# Side-chain requirements of a minibinder for bacterial NADH dehydrogenase

The target was a bacterial NADH dehydrogenase, with the sequence: MSHAPSAATLKKIEGMIASYPERSAALLPVLRAVQEESGCVSPEAEAWVAAKLGIRPIQVREVLSFYTMFRLKPSGKTTIQVCRNLSCTLAGAEDIIGFLREKLRVGPDGTTPDGRITLVTVECLGNCDQAPCFQIDGVDHGRVTCESAAALIEELEAHD

The starting minibinder had the sequence: GKKKKEAFKNAIKEFEEFFYEEVKYIERQIKKGKSSDSSKIELVEQRFFLQIQELLEQYKKLQ

The two are predicted to dock like this:
Amino acid sequence: MSHAPSAATLKKIEGMIASYPERSAALLPVLRAVQEESGCVSPEAEAWVAAKLGIRPIQVREVLSFYTMFRLKPSGKTTIQVCRNLSCTLAGAEDIIGFLREKLRVGPDGTTPDGRITLVTVECLGNCDQAPCFQIDGVDHGRVTCESAAALIEELEAHD
Amino acid sequence: GKKKKEAFKNAIKEFEEFFYEEVKYIERQIKKGKSSDSSKIELVEQRFFLQIQELLEQYKKLQ
Repeated sequence: MSHAPSAATLKKIEGMIASYPERSAALLPVLRAVQEESGCVSPEAEAWVAAKLGIRPIQVREVLSFYTMFRLKPSGKTTIQVCRNLSCTLAGAEDIIGFLREKLRVGPDGTTPDGRITLVTVECLGNCDQAPCFQIDGVDHGRVTCESAAALIEELEAHD
Repeated sequence: GKKKKEAFKNAIKEFEEFFYEEVKYIERQIKKGKSSDSSKIELVEQRFFLQIQELLEQYKKLQ
């Protein structure tokens, strides 16, 4: 049984392949799409991509090994807790929450599509003099802006 | 035609975004002290140019 992507991701991949002059030319975009859905490019997904694009698995592995952005194993689960108490709300926490939801593309449960990051709101983190603030796996980050939050998300995505 | 030129432009933008994203990952590794080798960025740039050249040749053959 092949480890095909979800129906939605497969449709996206087929569209990518169709937009390129040869199937193999879509390798990088396709690998990126697989990683966005699954959090990594597993050996099973690697083989699926190779077959889909009509290339050898070693060609896919070379690309996965060369580019630092690809992960062969899923990341561990990370929780971001954003403070919504009065002090943080007055300092702009709702803007930070909205930015994070959009950037992470979280669903209604606050979890990213790949399940790696969960965004929740809490009433108090005990760091209100640093408002607006959040915790990433229990580590405090105070006086957060959309820019500093984006940088922290980029660091989280680079781990693992 | 026009559709092929548009497809080529979109593909270039997609690869430019990929290149930028990879460089950002490398820069983050350097910031963390996990790597001091900026020559990887040069290797990535070389692959990007080769990829774009190959893509250009492939689209020319579709005429």

All structures and effects described here came from comparing computed models of the interface, and none was measured.

## Contacts around target Tyr20 and Tyr67

Upon mutation of binder alanine 11 to valine and isoleucine 26 to phenylalanine, both in helix 1, the complex was predicted to form less readily than with the starting design, which served as the baseline. Valine lay against target Tyr20 as alanine had, and position 26 still only grazed target Thr68. The added bulk brought no new partners, while binder Phe15 lost contact with target Pro29. The two mutations could not be assessed separately.

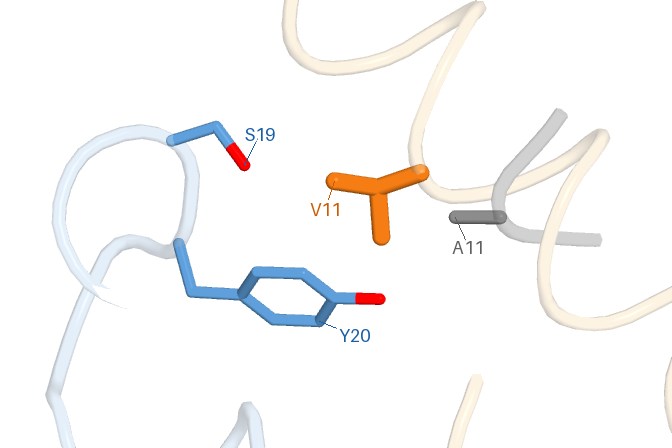
Binder alanine 11 to valine near target Ser19 and Tyr20, with the old side chain gray, the new one orange and target residues blue. Throughout, dashed lines are the polar contacts of just the one model drawn; the text counts only contacts that most of the models share.

Mutating leucine 55 to alanine, in helix 2, probably left the binder holding the target far less tightly. The leucine had rested on target Tyr20 and Pro21, and without it no reliable bound arrangement emerged. A methyl group was presumably too short to cover these two rings.

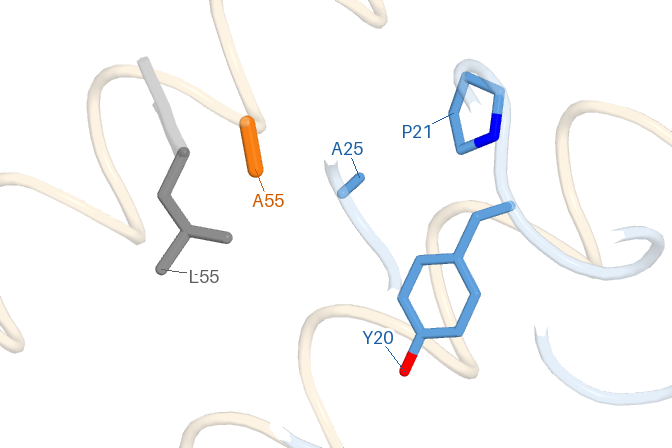
Binder leucine 55 to alanine, with target Tyr20, Pro21 and Ala25.

The predicted outcome of mutating arginine 47 to histidine, also in helix 2, was a loss of engagement. Arginine had lain along target Phe66 and Tyr67 while forming a salt bridge with target Glu62. Histidine kept the aromatic contacts and hydrogen-bonded to Tyr67, but it is shorter and mostly uncharged, and the bridge disappeared. This likely outweighed the contacts that binder Glu17 and Phe18 gained with target Arg32.

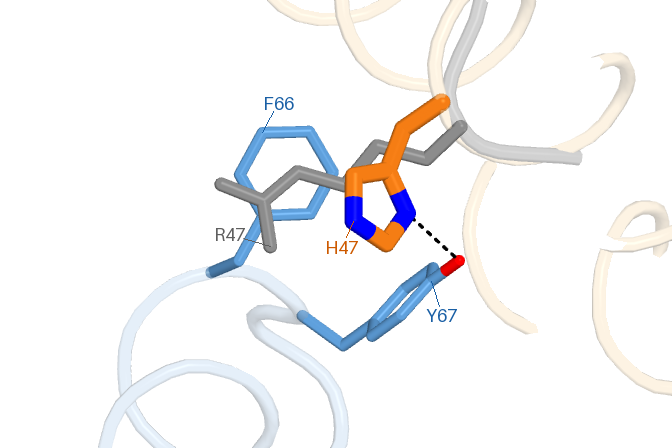
Binder arginine 47 to histidine, superposed beside target Phe66 and Tyr67.

Engineered into helix 1 of the baseline, the phenylalanine 15 to histidine mutation roughly preserved predicted binding. Phenylalanine had touched target Tyr20, Leu28 and Pro29, whereas histidine contacted only Tyr20, to which it added a hydrogen bond. Binder Leu55 also drew away from target Pro21. The polar bond may have offset the reduced packing, but the mutation was not retained.

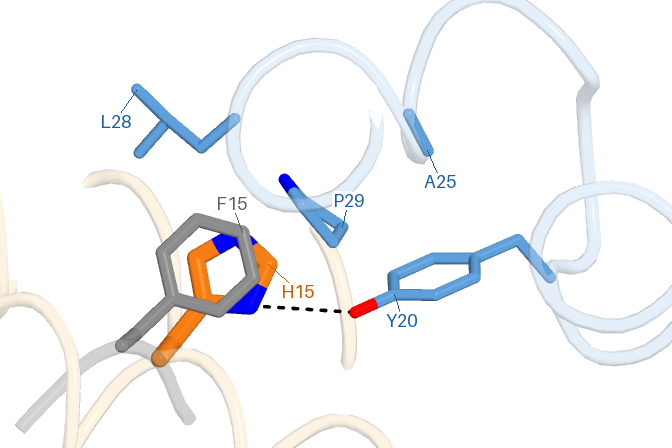
Binder phenylalanine 15 to histidine, with target Tyr20, Ala25, Leu28 and Pro29.

When lysine 40 to leucine was combined with arginine 47 to histidine, the modelled complex formed far less readily, and the binder could not be placed with confidence. Lys40, in helix 2, had leaned on target Phe66 and hydrogen-bonded to its backbone, a bond no leucine side chain can make. Removing both polar anchors near Phe66 may explain why this candidate fared worse than the histidine alone, although Leu40 was never examined by itself.

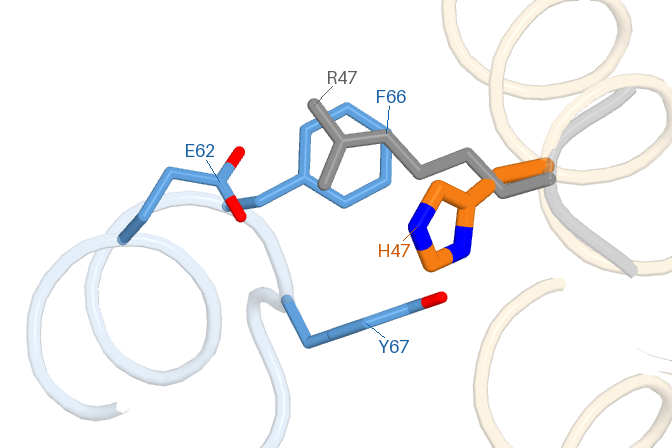
Binder arginine 47 to histidine, overlaid near target Glu62, Phe66 and Tyr67.

## The target loop at Thr68 and its surroundings

Mutating phenylalanine 19 to tyrosine and tyrosine 25 to histidine, both in helix 1, probably left the binder gripping the target more tightly. Position 19 had no stable partner with either residue. Tyr25 had rested on target Met69, and His25 kept that contact while also packing against and hydrogen-bonding to target Thr68. Binder Lys34 additionally reached the backbone of target Glu154. The compact, polar imidazole plausibly suited the threonine, though neither mutation was isolated. This candidate became the baseline.

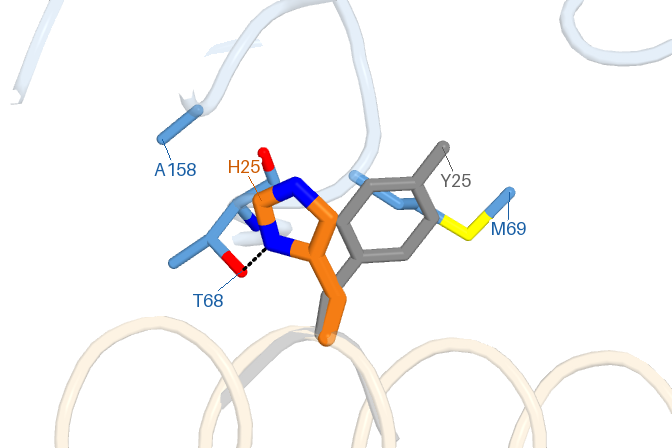
Binder tyrosine 25 to histidine, superposed beside target Thr68, Met69 and Ala158.

For arginine 47 to histidine together with tyrosine 59 to phenylalanine, the computed result was weaker engagement. His47 again bonded to target Tyr67 and gave up the salt bridge to Glu62. Phe59, in helix 2, stayed on target Pro21 but lacked the hydroxyl that had bonded to the backbone of target Ser19. The baseline's hydrogen bonds from binder Gln51 to Tyr67 and from Lys34 to Glu154 also vanished. Histidine 47 could have accounted for the decline, given its earlier effect.

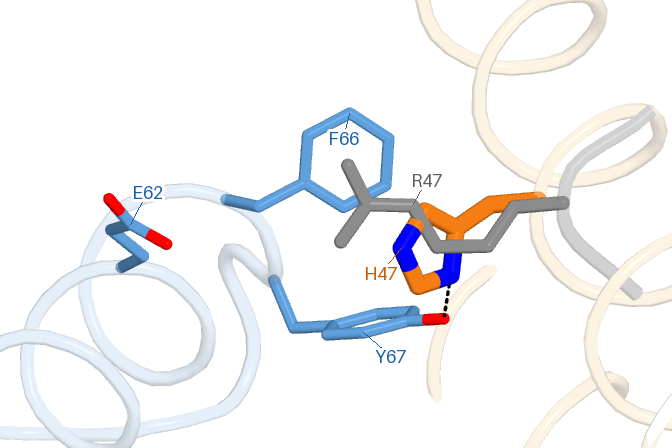
Binder arginine 47 to histidine, with target Glu62, Phe66 and Tyr67.

Introduced into helix 1, the glutamine 29 to arginine mutation left predicted binding about the same. Glutamine had only brushed target Thr68 and His159, while the longer arginine bonded to the backbone of target Glu157 and lay against Ala158. The Lys34 bond was lost, so one peripheral contact seemed to have replaced another. The baseline was kept.

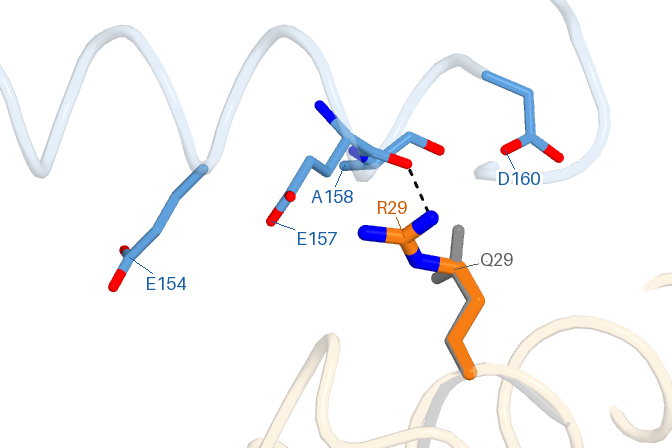
Binder glutamine 29 to arginine, superposed near target Glu154, Glu157, Ala158 and Asp160.

Upon mutation of arginine 47 to histidine and phenylalanine 49 to leucine, the complex was expected to form less readily. Position 49, in helix 2, made no persistent target contact before or after. His47 once more lacked the Glu62 salt bridge, and its bond to target Tyr67 appeared at the expense of the one from binder Gln51, pointing to position 47 as the likelier cause.

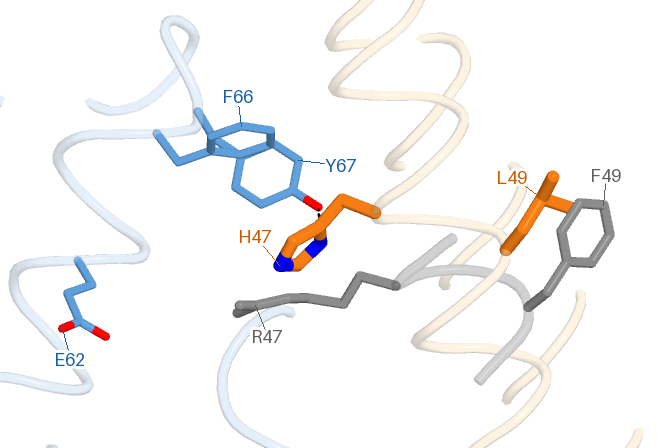
Binder arginine 47 to histidine and phenylalanine 49 to leucine, with target Glu62, Phe66 and Tyr67.

Mutating glutamate 22 to alanine, in helix 1, probably left the binder far more loosely attached. The glutamate had fitted against target Tyr67, Thr68 and Met69, hydrogen-bonding to the Thr68 side chain and the backbone of Thr68 and Met69. A carboxylate is well suited to accepting bonds from a loop's exposed amides and hydroxyls. Alanine offered no substitute, and no dependable model of the complex was obtained.

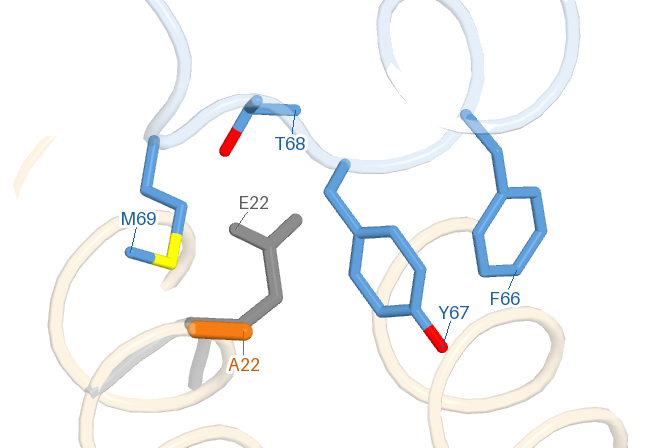
Binder glutamate 22 to alanine, overlaid near target Phe66, Tyr67, Thr68 and Met69.

The predicted outcome of pairing phenylalanine 15 to histidine with arginine 47 to histidine was a large loss. His15 bonded to target Tyr20 and touched Pro29 but missed Leu28. His47 lacked the Glu62 bridge, and the bonds from binder Lys34 and Gln51 were absent. The loss exceeded what the single mutations had suggested on the starting design, so His15 may have been tolerable only while the rest of the interface was intact.

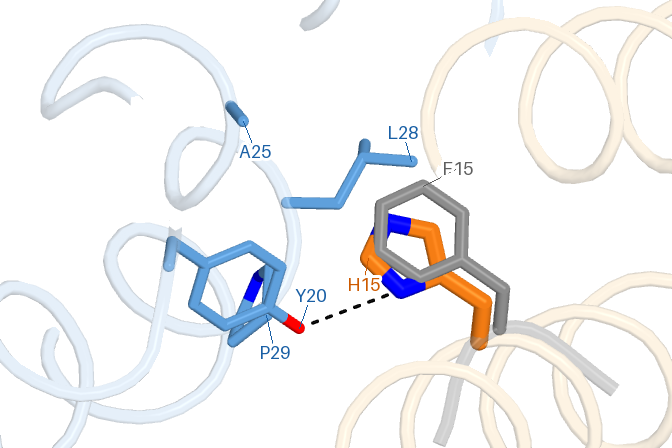
Binder phenylalanine 15 to histidine, with target Tyr20, Ala25, Leu28 and Pro29.

## The target surface from Ser19 to Arg32

Engineered alone into the baseline, the tyrosine 59 to phenylalanine mutation essentially maintained predicted binding. The ring remained on target Pro21, while the bond to the Ser19 backbone was lost, as was the distant Lys34 bond. Neither bond therefore seemed important, which further implicated His47 in the earlier pairing. Tyrosine was retained.

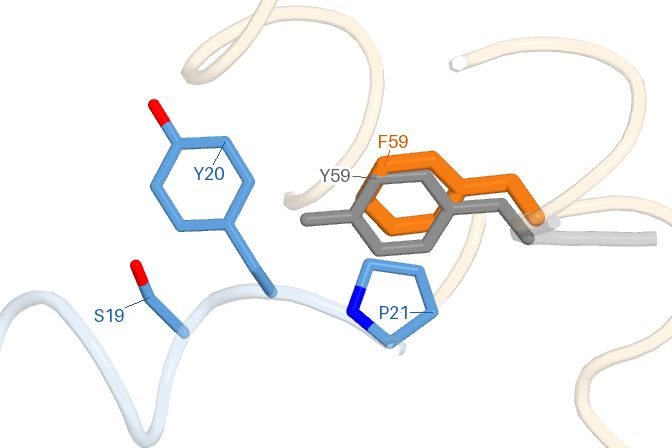
Binder tyrosine 59 to phenylalanine, with target Ser19, Tyr20 and Pro21.

Upon mutation of phenylalanine 18 to isoleucine, in helix 1, the modelled complex formed more readily. Phenylalanine had contacted target Leu28, Arg32, Tyr67, Met69 and Phe70. Isoleucine gave up the aromatic partners, kept the others and added Pro29. Binder Glu17 gained a salt bridge with Arg32, while the Lys34 bond lapsed. The smaller, branched side chain may have let helix 1 settle better against the target helix, with fit counting for more than reach. This candidate became the baseline.

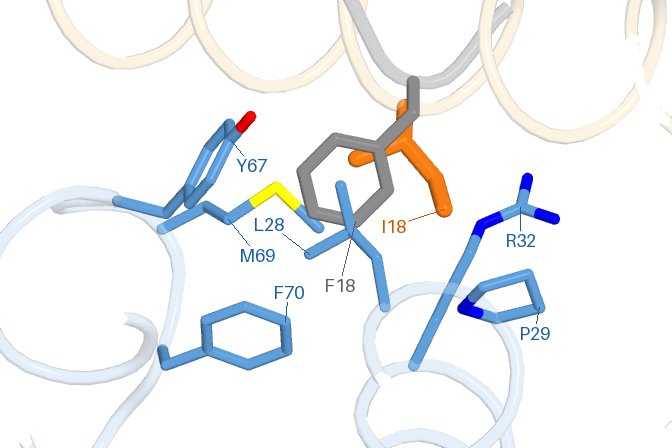
Binder phenylalanine 18 to isoleucine, with target Leu28, Pro29, Arg32, Tyr67, Met69 and Phe70.

Mutating glutamine 29 to arginine and tyrosine 59 to phenylalanine probably left the binder attached about as tightly. In this background neither residue at position 29 held a lasting contact, and Phe59 again kept target Pro21 without bonding to Ser19. Neither mutation was adopted.

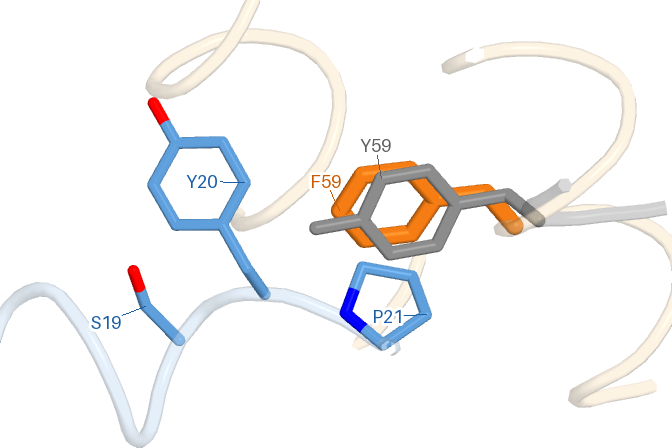
Binder tyrosine 59 to phenylalanine, with target Ser19, Tyr20 and Pro21.

The computed outcome of phenylalanine 15 to histidine, now alongside Ile18, was no appreciable change. Histidine bonded to target Tyr20 and packed against it and Pro29, relinquishing Leu28. With binder Arg47 present, the exchange of nonpolar contact for a hydrogen bond again appeared even, and Phe15 stayed.

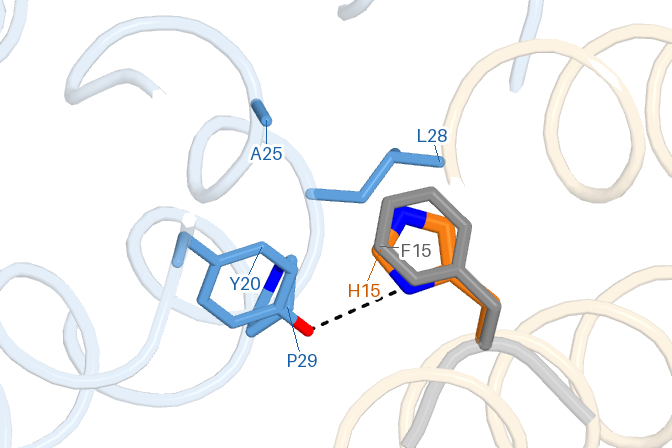
Binder phenylalanine 15 to histidine, with target Tyr20, Ala25, Leu28 and Pro29.

Placed by itself in the same baseline, the tyrosine 59 to phenylalanine mutation kept predicted binding level. The target Ser19 bond was again lost and the Pro21 contact preserved, suggesting that the hydroxyl contributed little. The baseline stood.

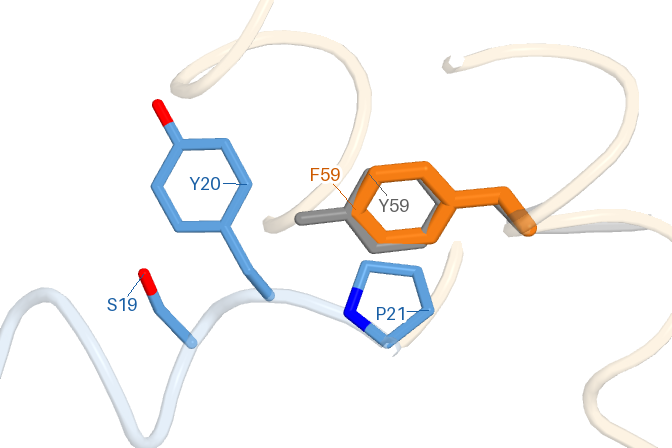
Binder tyrosine 59 to phenylalanine, with target Ser19, Tyr20 and Pro21.

## Helix 1 near target Ser19 and helix 2 near target Phe66

Upon mutation of alanine 7 to arginine and glutamine 29 to arginine, the complex was predicted to form about as readily. Arg7 lay against target Ser19, which alanine had hardly reached, and Arg29 merely skimmed target Thr68. Neither new charge found an acidic partner, perhaps explaining the lack of benefit, and neither was kept.

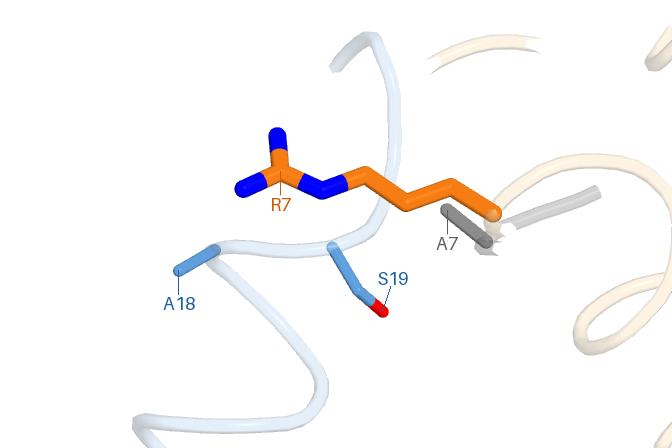
Binder alanine 7 to arginine, with target Ala18 and Ser19.

Mutating leucine 43 to lysine probably left the binder holding on just as tightly. Leucine had packed against target Phe66, whereas lysine made only a glancing contact. Binder Lys40, Val44 and Arg47 also flanked that ring and may have covered it sufficiently. Leu43 remained in the baseline.

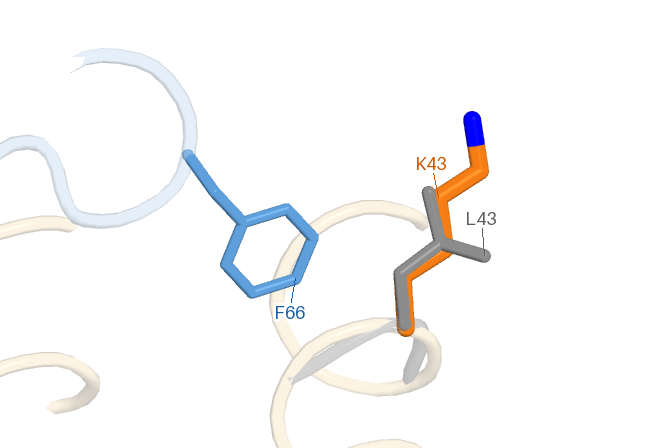
Binder leucine 43 to lysine, superposed beside target Phe66.

The expected outcome of leucine 50 to alanine was no real change in engagement, and the mutation was not carried forward. Neither side chain made sustained contact with the target. The contrast with Leu55, in the same helix, suggested that the cost of shortening a leucine depended on what it covered.

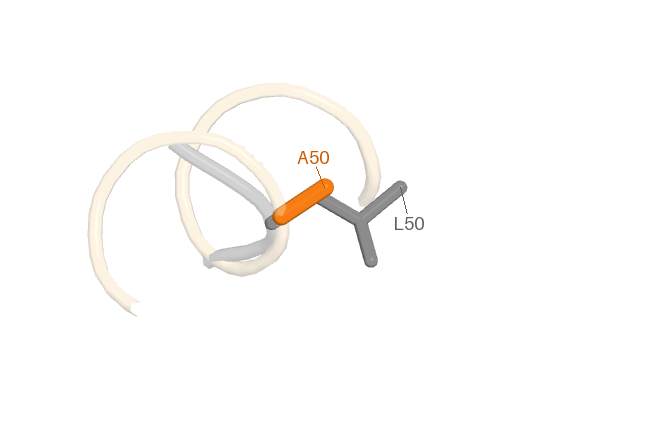
Binder leucine 50 to alanine, with no target residue near enough to be drawn.

## What the target asks of a binder

The best design carried phenylalanine 18 to isoleucine, phenylalanine 19 to tyrosine and tyrosine 25 to histidine. Its interface was confidently modelled, and it was predicted to bind far better than the starting design.

Its sequence was: GKKKKEAFKNAIKEFEEIYYEEVKHIERQIKKGKSSDSSKIELVEQRFFLQIQELLEQYKKLQ

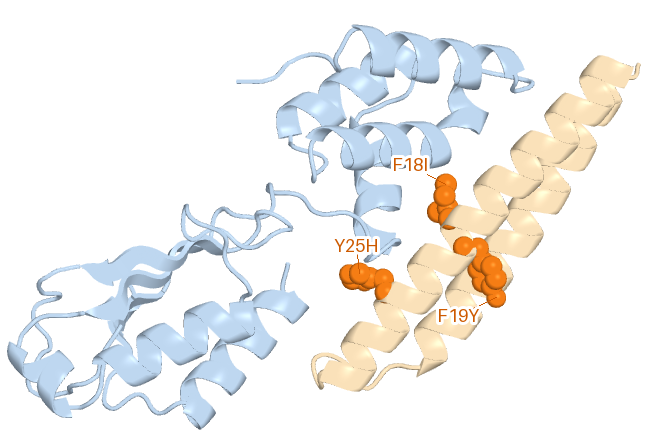
The final complex, with the target pale blue, the binder pale orange and side chains that differ from the start as orange spheres.

The predictions favored three anchors on the binder: a glutamate at 22 to hydrogen-bond with the target's Thr68 and Met69 loop, a substantial nonpolar residue such as leucine at 55 against target Tyr20, and an arginine at 47 to span target Phe66 and Tyr67 and pair with Glu62. Lys40, bonded to the Phe66 backbone, probably supported them.

They also favored isoleucine over phenylalanine at 18, facing target Leu28 and Pro29, with binder Glu17 and Glu21 paired with target Arg32 in the resulting model. Histidine at 25, bonded to target Thr68, was favored in the company of Tyr19. Position 15 accepted phenylalanine or histidine while Arg47 was present, and position 59 accepted either tyrosine or phenylalanine on target Pro21. The substitutions tried at 7, 29, 43 and 50 made little difference.

The predictions argued against alanine at 22 or 55, against enlarging 11 and 26 together, and against histidine at 47, especially in combination with leucine at 40 or histidine at 15.